# Changing a minibinder against a GntR family regulator

The target is a putative GntR family transcriptional regulator.

Target sequence: MPEETILRGPALVDAVRDMIIRGELAPGSRVTEPALASAFNVSRVPIREAVRALAAEGFVELRHFGSPTVMNLTERVVHEVRTARAVLEPHTTRLAATQRSDADLAAIREILDEDDRAIDLGQMDRLHRLNSRFHDAVASASGNSVLGGFVHQLSARSEWINTASIPVDNRFFWRDHRDIYDAIEARDADRAESLMAEHVRRAATQPGAHDTGGDDGFTTH

Starting binder sequence: SEEFRRMAEELVRAVRAAKTPQQKKFRLIQLGVFRYLLDKHGEYDLYDELYRFSQEVKAELKRQ

In silico complex, binder last:
Amino acid sequence: MPEETILRGPALVDAVRDMIIRGELAPGSRVTEPALASAFNVSRVPIREAVRALAAEGFVELRHFGSPTVMNLTERVVHEVRTARAVLEPHTTRLAATQRSDADLAAIREILDEDDRAIDLGQMDRLHRLNSRFHDAVASASGNSVLGGFVHQLSARSEWINTASIPVDNRFFWRDHRDIYDAIEARDADRAESLMAEHVRRAATQPGAHDTGGDDGFTTH
Amino acid sequence: SEEFRRMAEELVRAVRAAKTPQQKKFRLIQLGVFRYLLDKHGEYDLYDELYRFSQEVKAELKRQ
């Protein structure tokens, strides 16, 4: 462990969330607070606090007795996350088209440029991270920090779902992202909203991510 | 950076030296913490190298 690097508060929560998303802490597995405290070189108190925060975010299930466990990604949970995105993100994208600054556009454009590089290099894990960053950046451009916060949490859970799935090439979503960006750049609020609604709806109905026959647990790990 | 490379090598050795599946899993958690830091410092090549290593170790654990 890098002993000179001590993660605290929000950074510690973010690091543990990333470990769940990346599969270092598998769905349904026990969260062993002493092991995490040792791995992060911190006491158990900040770990307990981070675990509580992650439970509020839907990554961990707290238990009255016994250790907390990483949430199971059931078909129901996947559907609930995708449904929530379909309600919120079209509207935050509409707001982004009207409210975005030039700095907002630059931030979104940089993500799209990194998408191109990641595609060329075949870096699927990086593409999942860039996808969640795209949705976060669009929501941030909405000018509504409350909605932006909700979208941020949904984006993190969506990244987890996508990363936990057996590799299904969803890289065709990159064209959707550029079309949405173009609408935001043009300040075309109706088109931006419609494109994001279609984008999120299409992701929710993809057979490989959601409908794999239901019994093997592919999309629900 | 050279310091990040050295730290990566130490963590890889610790994973390989682990004698039980539980010890290997703990060392993979430590490697995961380090990969998080690599990402925050823009060390993407080393991140990808260690990610591939971790996936190989996880695959070995499943076969056992």

All structures and binding effects here are computed, and experiments would be needed to confirm them.

Step 1. The starting binder receives p.Glu10Arg/p.Asp39Tyr. Glu10, in helix 1, has no lasting target contact, while Asp39, in helix 2, forms a salt bridge with target Arg129. Computed binding goes up, and this variant becomes the parent, the design on which further changes are made. Tyr39 rests against Arg129 without a salt bridge, Arg10 finds no partner, and binder Phe26 loses target Ala39. An aromatic ring may suit arginine's flat charged group, but neither change is tested alone.

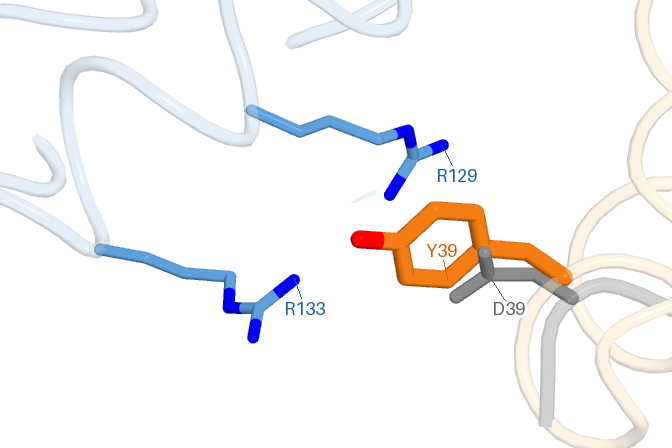
The p.Asp39Tyr change near target Arg129 and Arg133, with the old side chain gray, the new one orange and target residues blue. In every panel, a dashed line is a polar contact in that particular model; only those that persist from model to model count as bonds in the text.

Step 2. In p.Tyr36Lys/p.Lys58Arg, the outgoing helix 2 tyrosine lies against target Leu7, Asp14, Ala15 and Asp18 and hydrogen-bonds to Asp14. Binder Lys58, in helix 3, forms a salt bridge with target Glu24. Predicted affinity falls sharply, and the parent stays. The variant cannot be placed reliably on the target. Since arginine preserves the charge at 58, losing the ring is the likelier cause.

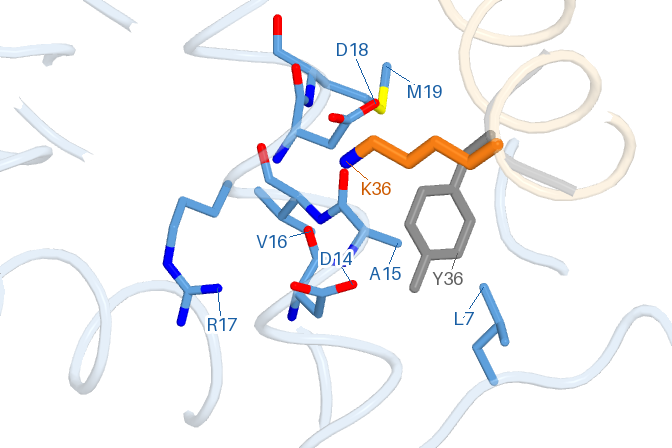
The p.Tyr36Lys change, overlaid on the parent's pose, near target Leu7, Asp14, Ala15 and Asp18.

Step 3. The pair p.Phe4Met/p.Gln22Leu replaces a helix 1 ring touching target Met1 and a helix 2 glutamine with no regular partner. Computed binding is about level, so the parent is kept. Neither new residue settles against the target, suggesting that the Met1 contact contributes little.

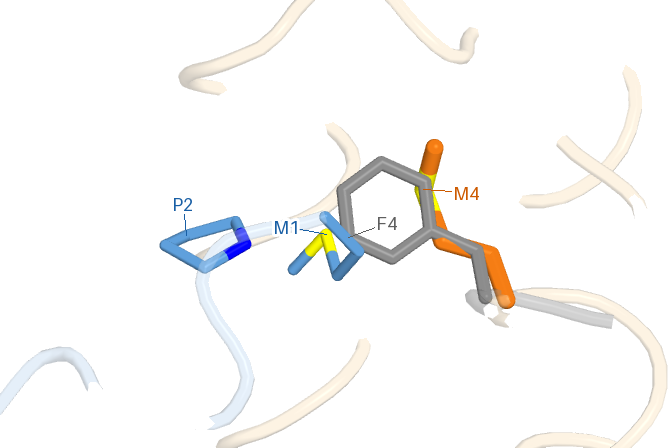
The p.Phe4Met change beside target Met1 and Pro2.

Step 4. With p.Lys25Phe/p.Lys58Ser, the binder exchanges a helix 2 lysine touching target Phe218 and the lysine paired with target Glu24. The predicted effect is strongly negative, and both changes are dropped. Phe25 only grazes Glu24, Ser58 has no partner, and binder Tyr36 and Lys40 lose their polar links to target Asp14. The missing Glu24 salt bridge plausibly contributes.

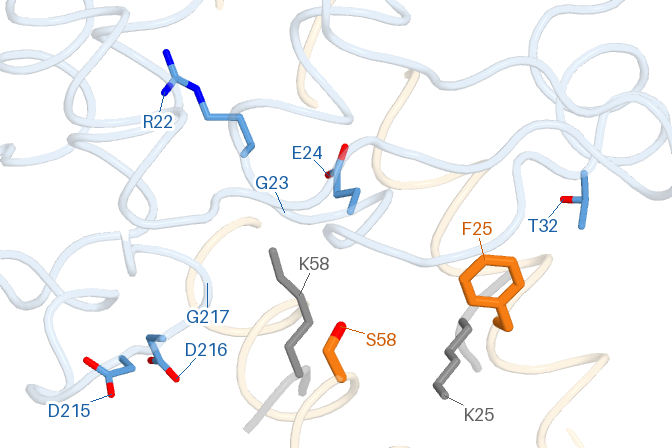
The p.Lys25Phe/p.Lys58Ser changes, with target residues including Arg22, Glu24 and Thr32.

Step 5. On its own, p.Lys58Glu reverses the charge that pairs with target Glu24. Computed binding goes down steeply, leaving the parent in place. No dependable binding arrangement emerges, probably because two carboxylates would repel each other where opposite charges had attracted.

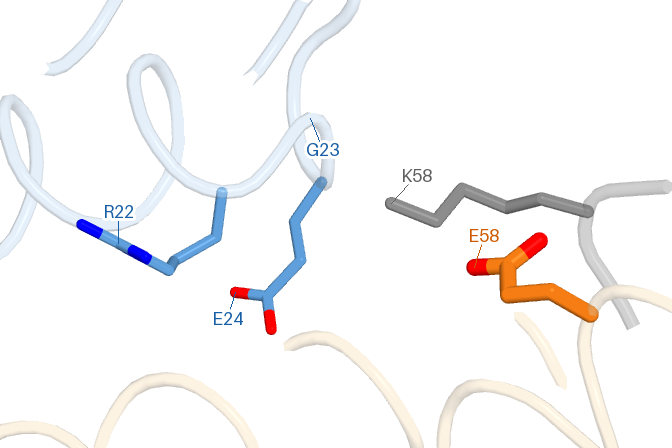
The p.Lys58Glu change facing target Arg22, Gly23 and Glu24.

Step 6. The change p.Val33Leu lengthens a helix 2 side chain nestled against target Ala39 and Phe40. Predicted affinity falls, so valine stays. Leu33 keeps only Phe40, binder Tyr36 and Leu37 lose target Leu7, and binder Phe26 trades target Ala35 for Ala39. The extra bulk seems to disturb the fit of its neighbours.

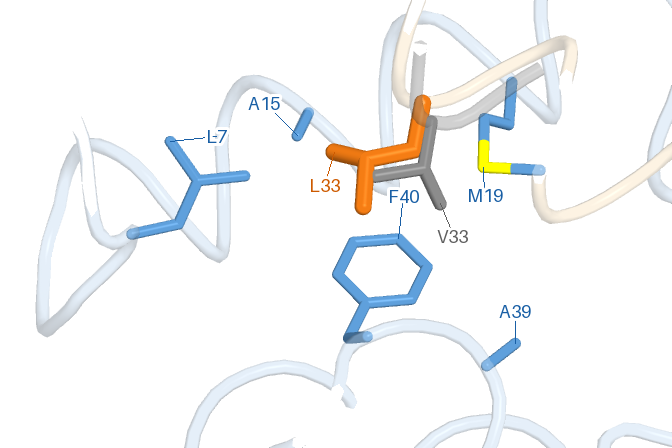
The p.Val33Leu change among target Leu7, Met19, Ala39 and Phe40.

Step 7. Next, p.Phe26Leu replaces the helix 2 ring that covers target Ala35 and Ser38. The predicted effect is negative, and the parent is retained. Leu26 reaches only Ala35, and the polar links to target Asp14 disappear. A broad ring probably covers these small target side chains better than leucine can.

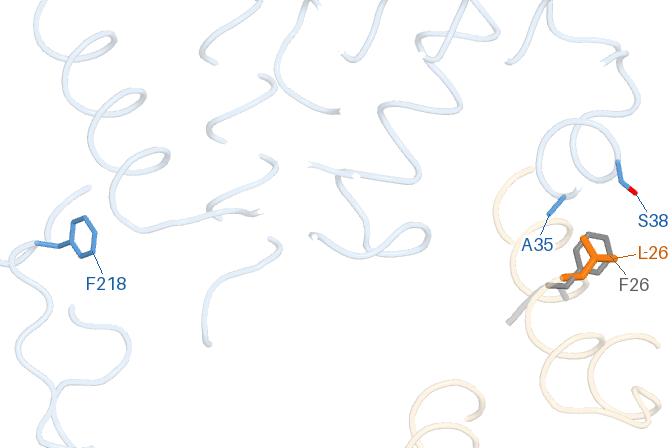
The p.Phe26Leu change near target Ala35, Ser38 and Phe218.

Step 8. With p.Val33Phe, a ring replaces the valine touching target Ala39 and Phe40. Predicted affinity falls a long way, and the change is discarded. The complex has no trustworthy geometry. Alongside the milder loss with leucine, this suggests a tight space where the penalty grows with size.

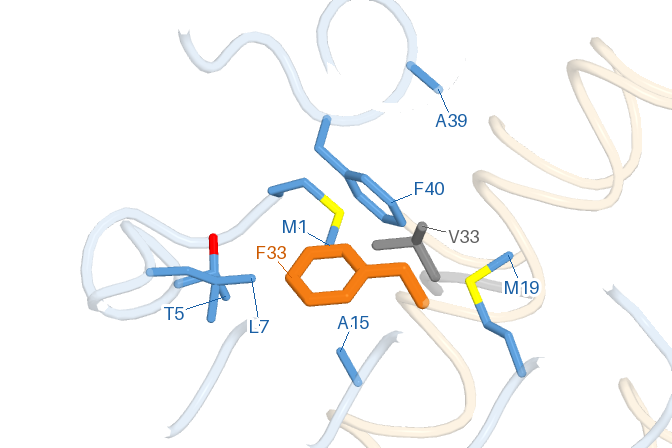
The p.Val33Phe change among target Leu7, Ala15, Met19, Ala39 and Phe40.

Step 9. Near the start of helix 1, p.Glu3Tyr alters a residue with no persistent target contact. The predicted effect is neutral, and the parent stands. Tyr3 does touch target Pro2, but chain ends are often mobile, so such a contact may be worth little.

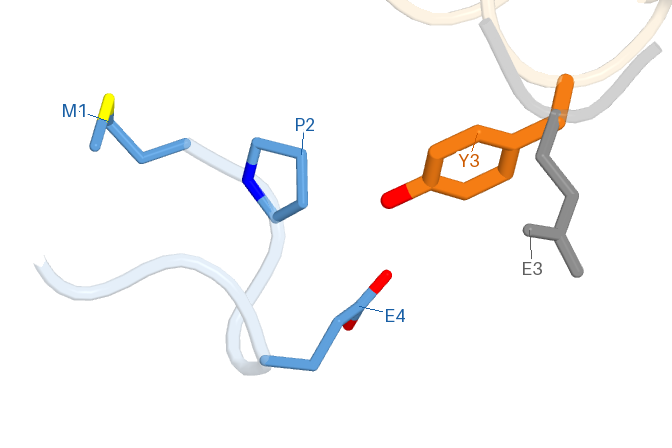
The p.Glu3Tyr change beside target Met1, Pro2 and Glu4.

Step 10. The combination p.Val33Ile/p.Tyr36Gln/p.Lys58Leu alters the valine against target Ala39 and Phe40, the ring across the target's Asp14 patch, and the partner of target Glu24. Computed binding goes far down, and nothing is kept. The binder's placement becomes uncertain. Added bulk, a missing ring and a lost charge could each contribute.

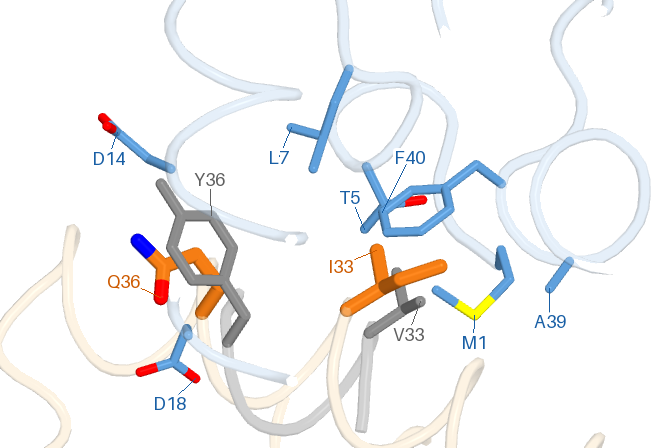
The p.Val33Ile/p.Tyr36Gln changes near target Leu7, Asp14, Asp18, Ala39 and Phe40.

Step 11. Within helix 2, p.Leu28Pro replaces a residue that only brushes target Glu24. The predicted effect is severely negative, so leucine remains. Pro28 still brushes Glu24, but the binder shifts: its Met7 meets target Pro2, its Gln30 leaves target Ala39, and its polar links to target Asp14 break. Proline lacks a backbone amide hydrogen and probably distorts the helix.

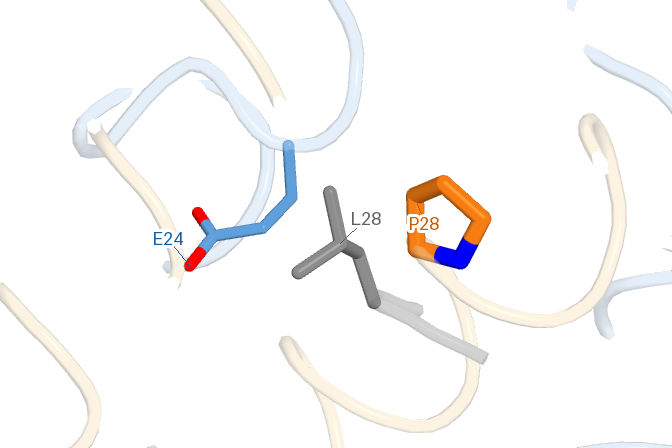
The p.Leu28Pro change next to target Glu24.

Step 12. In p.His41Tyr/p.Asp48Asn, the helix 2 histidine has no regular target partner, while the helix 3 aspartate touches target Gln123. Predicted affinity falls heavily, and the parent carries on. No reliable complex is available to explain why. Removing a negative charge near the target's arginines might matter, but the effect of Tyr41 cannot be separated out.

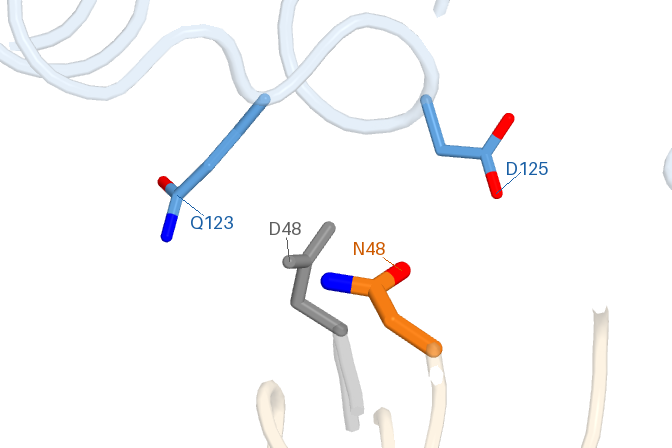
The p.Asp48Asn change beside target Gln123 and Asp125.

Step 13. The set p.Phe26Tyr/p.Tyr39Trp/p.Asp48Thr changes the ring on target Ala35 and Ser38, the ring on target Arg129, and the aspartate by target Gln123. Computed binding goes down markedly, and the set is rejected. With the bound position unresolved, crowding by the larger rings and loss of the aspartate are only possible explanations.

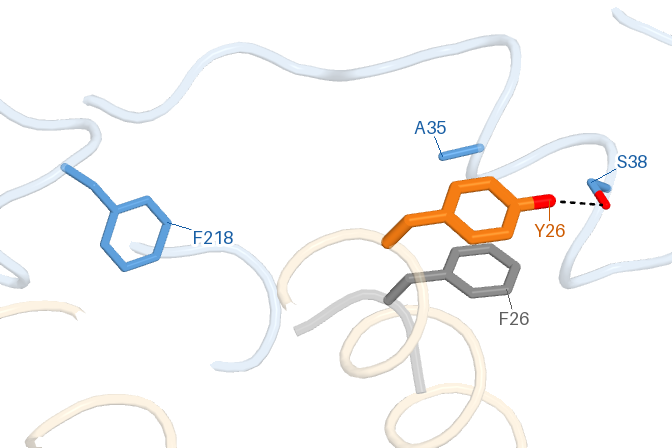
The p.Phe26Tyr change near target Ala35, Ser38 and Phe218.

Step 14. Together, p.Glu3Asp/p.Val33Leu/p.Asp48Leu replace an unpartnered glutamate, the valine on target Ala39 and Phe40, and the aspartate touching target Gln123. A large fall in predicted affinity leaves the parent unchanged. The new contacts cannot be read with confidence. Leu33 alone costs less in step 6, so another change, plausibly Leu48 in polar surroundings, seems to add to the loss.

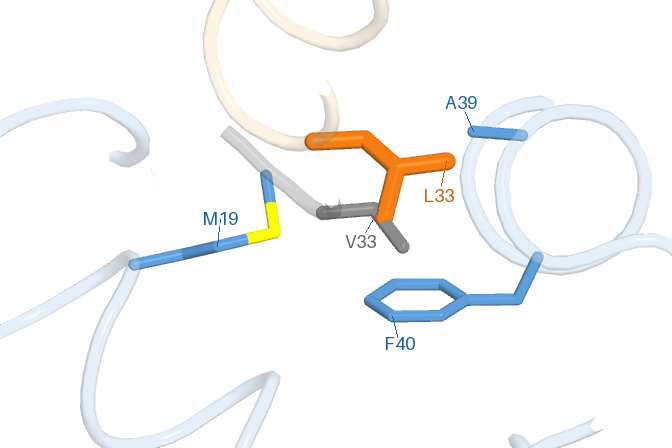
The p.Val33Leu change facing target Met19, Ala39 and Phe40.

Step 15. The residues replaced in p.Leu37Ile/p.Tyr39Ile/p.Lys58Tyr contact target Leu7, Arg129 and Glu24, respectively. The predicted effect is very negative, and none is carried forward. The variant finds no convincing position. It lacks the positive charge at 58, and two beta-branched isoleucines may also weaken helix 2.

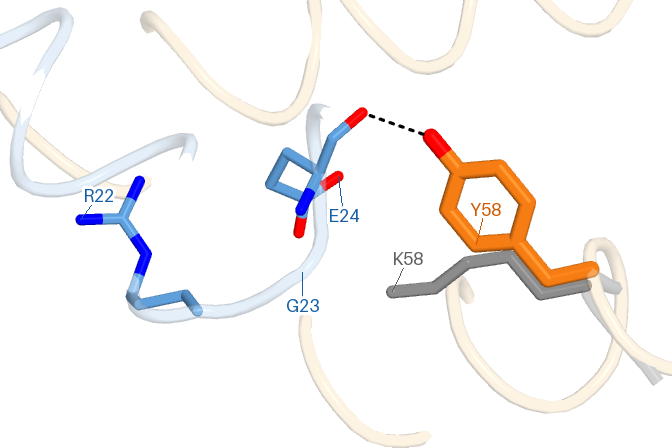
The p.Lys58Tyr change beside target Arg22, Gly23 and Glu24.

Step 16. The change p.Ile29Leu moves the branch point of a helix 2 side chain touching target Met19 and Phe218. Predicted affinity rises, making this the new parent. Leu29 keeps Met19 and exchanges Phe218 for target Ala35, Leu36 and Ala39, while binder Phe26 regains Ala39. A better hydrophobic fit apparently outweighs losing the polar links to target Asp14 and the packing of binder Tyr47 against target Arg129.

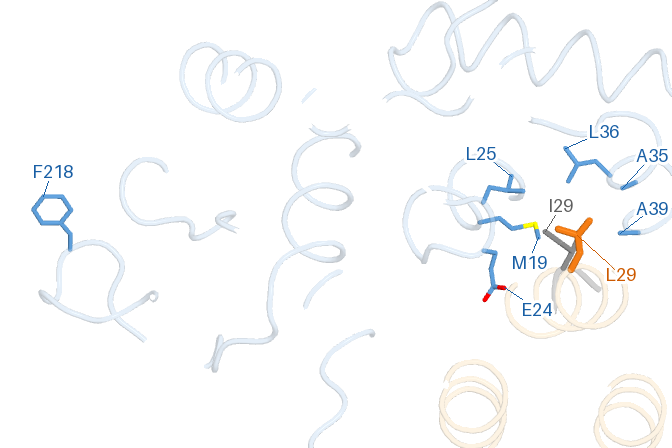
The p.Ile29Leu change among target Met19, Ala35, Leu36, Ala39 and Phe218.

Step 17. Along helix 2, p.Gly32Ala/p.Phe34Ile/p.Leu37Arg replaces a glycine skimming target Met19 and Glu24, a phenylalanine without a stable contact, and a leucine against target Thr5 and Leu7. Computed binding goes up, and all three changes enter the parent. Ala32 sits against Met19 and Glu24, Ile34 stays unengaged, and Arg37 keeps Leu7 while hydrogen-bonding to the Thr5 backbone. The links to target Asp14 return and binder Asp45 hydrogen-bonds to target Gln123, although binder Phe26 and Val33 lose target Ala39 and Met19, respectively. Alanine may fill a gap and steady the helix, and arginine may secure the edge, but the credit belongs to the set.

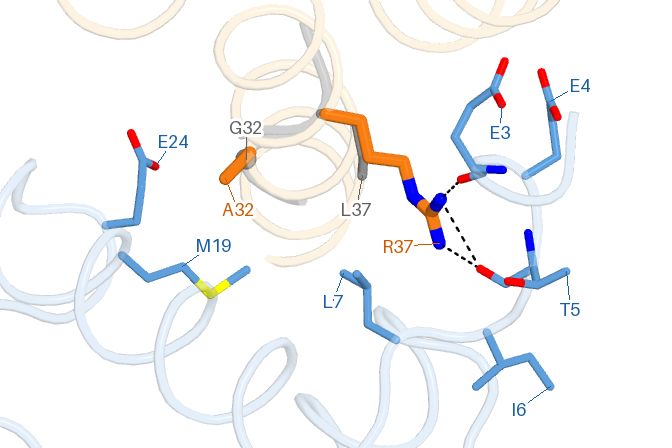
The p.Gly32Ala/p.Leu37Arg changes near target Thr5, Leu7, Met19 and Glu24.

Step 18. In p.Tyr36Phe/p.Glu43Leu/p.Lys58Arg, the old residues are the tyrosine bonded to target Asp14, an unpartnered loop glutamate, and the lysine paired with target Glu24. Predicted affinity holds about steady, so the parent stays. Phe36 covers the same patch without the hydrogen bond, Leu43 has no partner, and Arg58 keeps the salt bridge while reaching target Gly23 and the Arg22 backbone. Among other shifts, binder Lys40 loses Asp14. Gains and losses may cancel, but the ring at 36 appears more important than its hydroxyl.

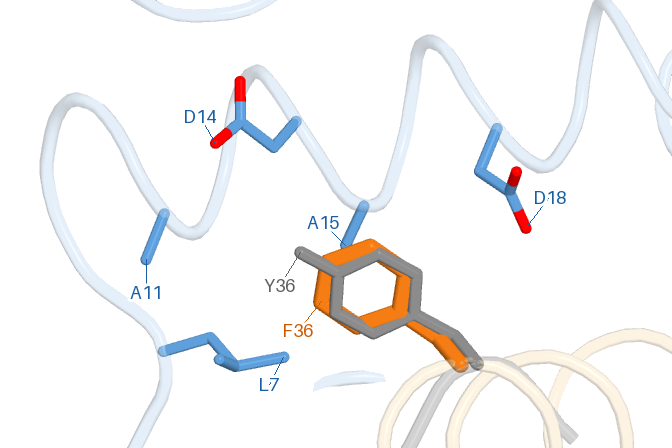
The p.Tyr36Phe change among target Leu7, Ala11, Asp14, Ala15 and Asp18.

The best design comes from step 17 and carries p.Glu10Arg/p.Ile29Leu/p.Gly32Ala/p.Phe34Ile/p.Leu37Arg/p.Asp39Tyr. Its computed binding is far above that of the starting binder, and its interface is confidently predicted.

Final binder sequence: SEEFRRMAERLVRAVRAAKTPQQKKFRLLQLAVIRYRLYKHGEYDLYDELYRFSQEVKAELKRQ

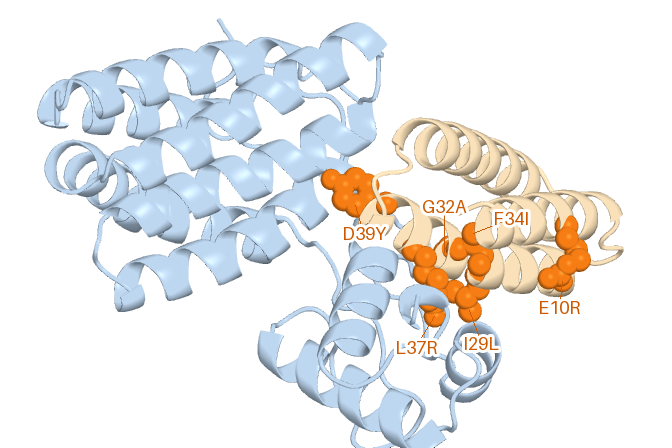
The whole final complex, with the target pale blue, the binder pale orange and side chains that differ from the start as orange spheres.

The predictions favor a binder whose helix 2 fits closely against target Met19, Ala35, Leu36, Ala39 and Phe40. On the binder, that means phenylalanine at 26, leucine at 29 and a compact valine at 33, with an aromatic ring at 36 covering target Leu7 and Ala15. Binder Ala32, Arg37 and Tyr39 also suit the modelled interface, though each is supported only as part of a group. Around this core, the favored design pairs its Arg35 and a positive residue at 58 with target Glu24, and its Lys40 with target Asp14. Its Asp45, Tyr47, Asp48 and Tyr51 face the polar patch of target Gln123, Asp125 and Arg129.

The predictions argue against extra bulk at binder position 33, leucine at 26, proline within helix 2 and a negative charge at 58. Combined changes also suggest caution about neutralizing 58, removing the ring at 36 or replacing Asp48.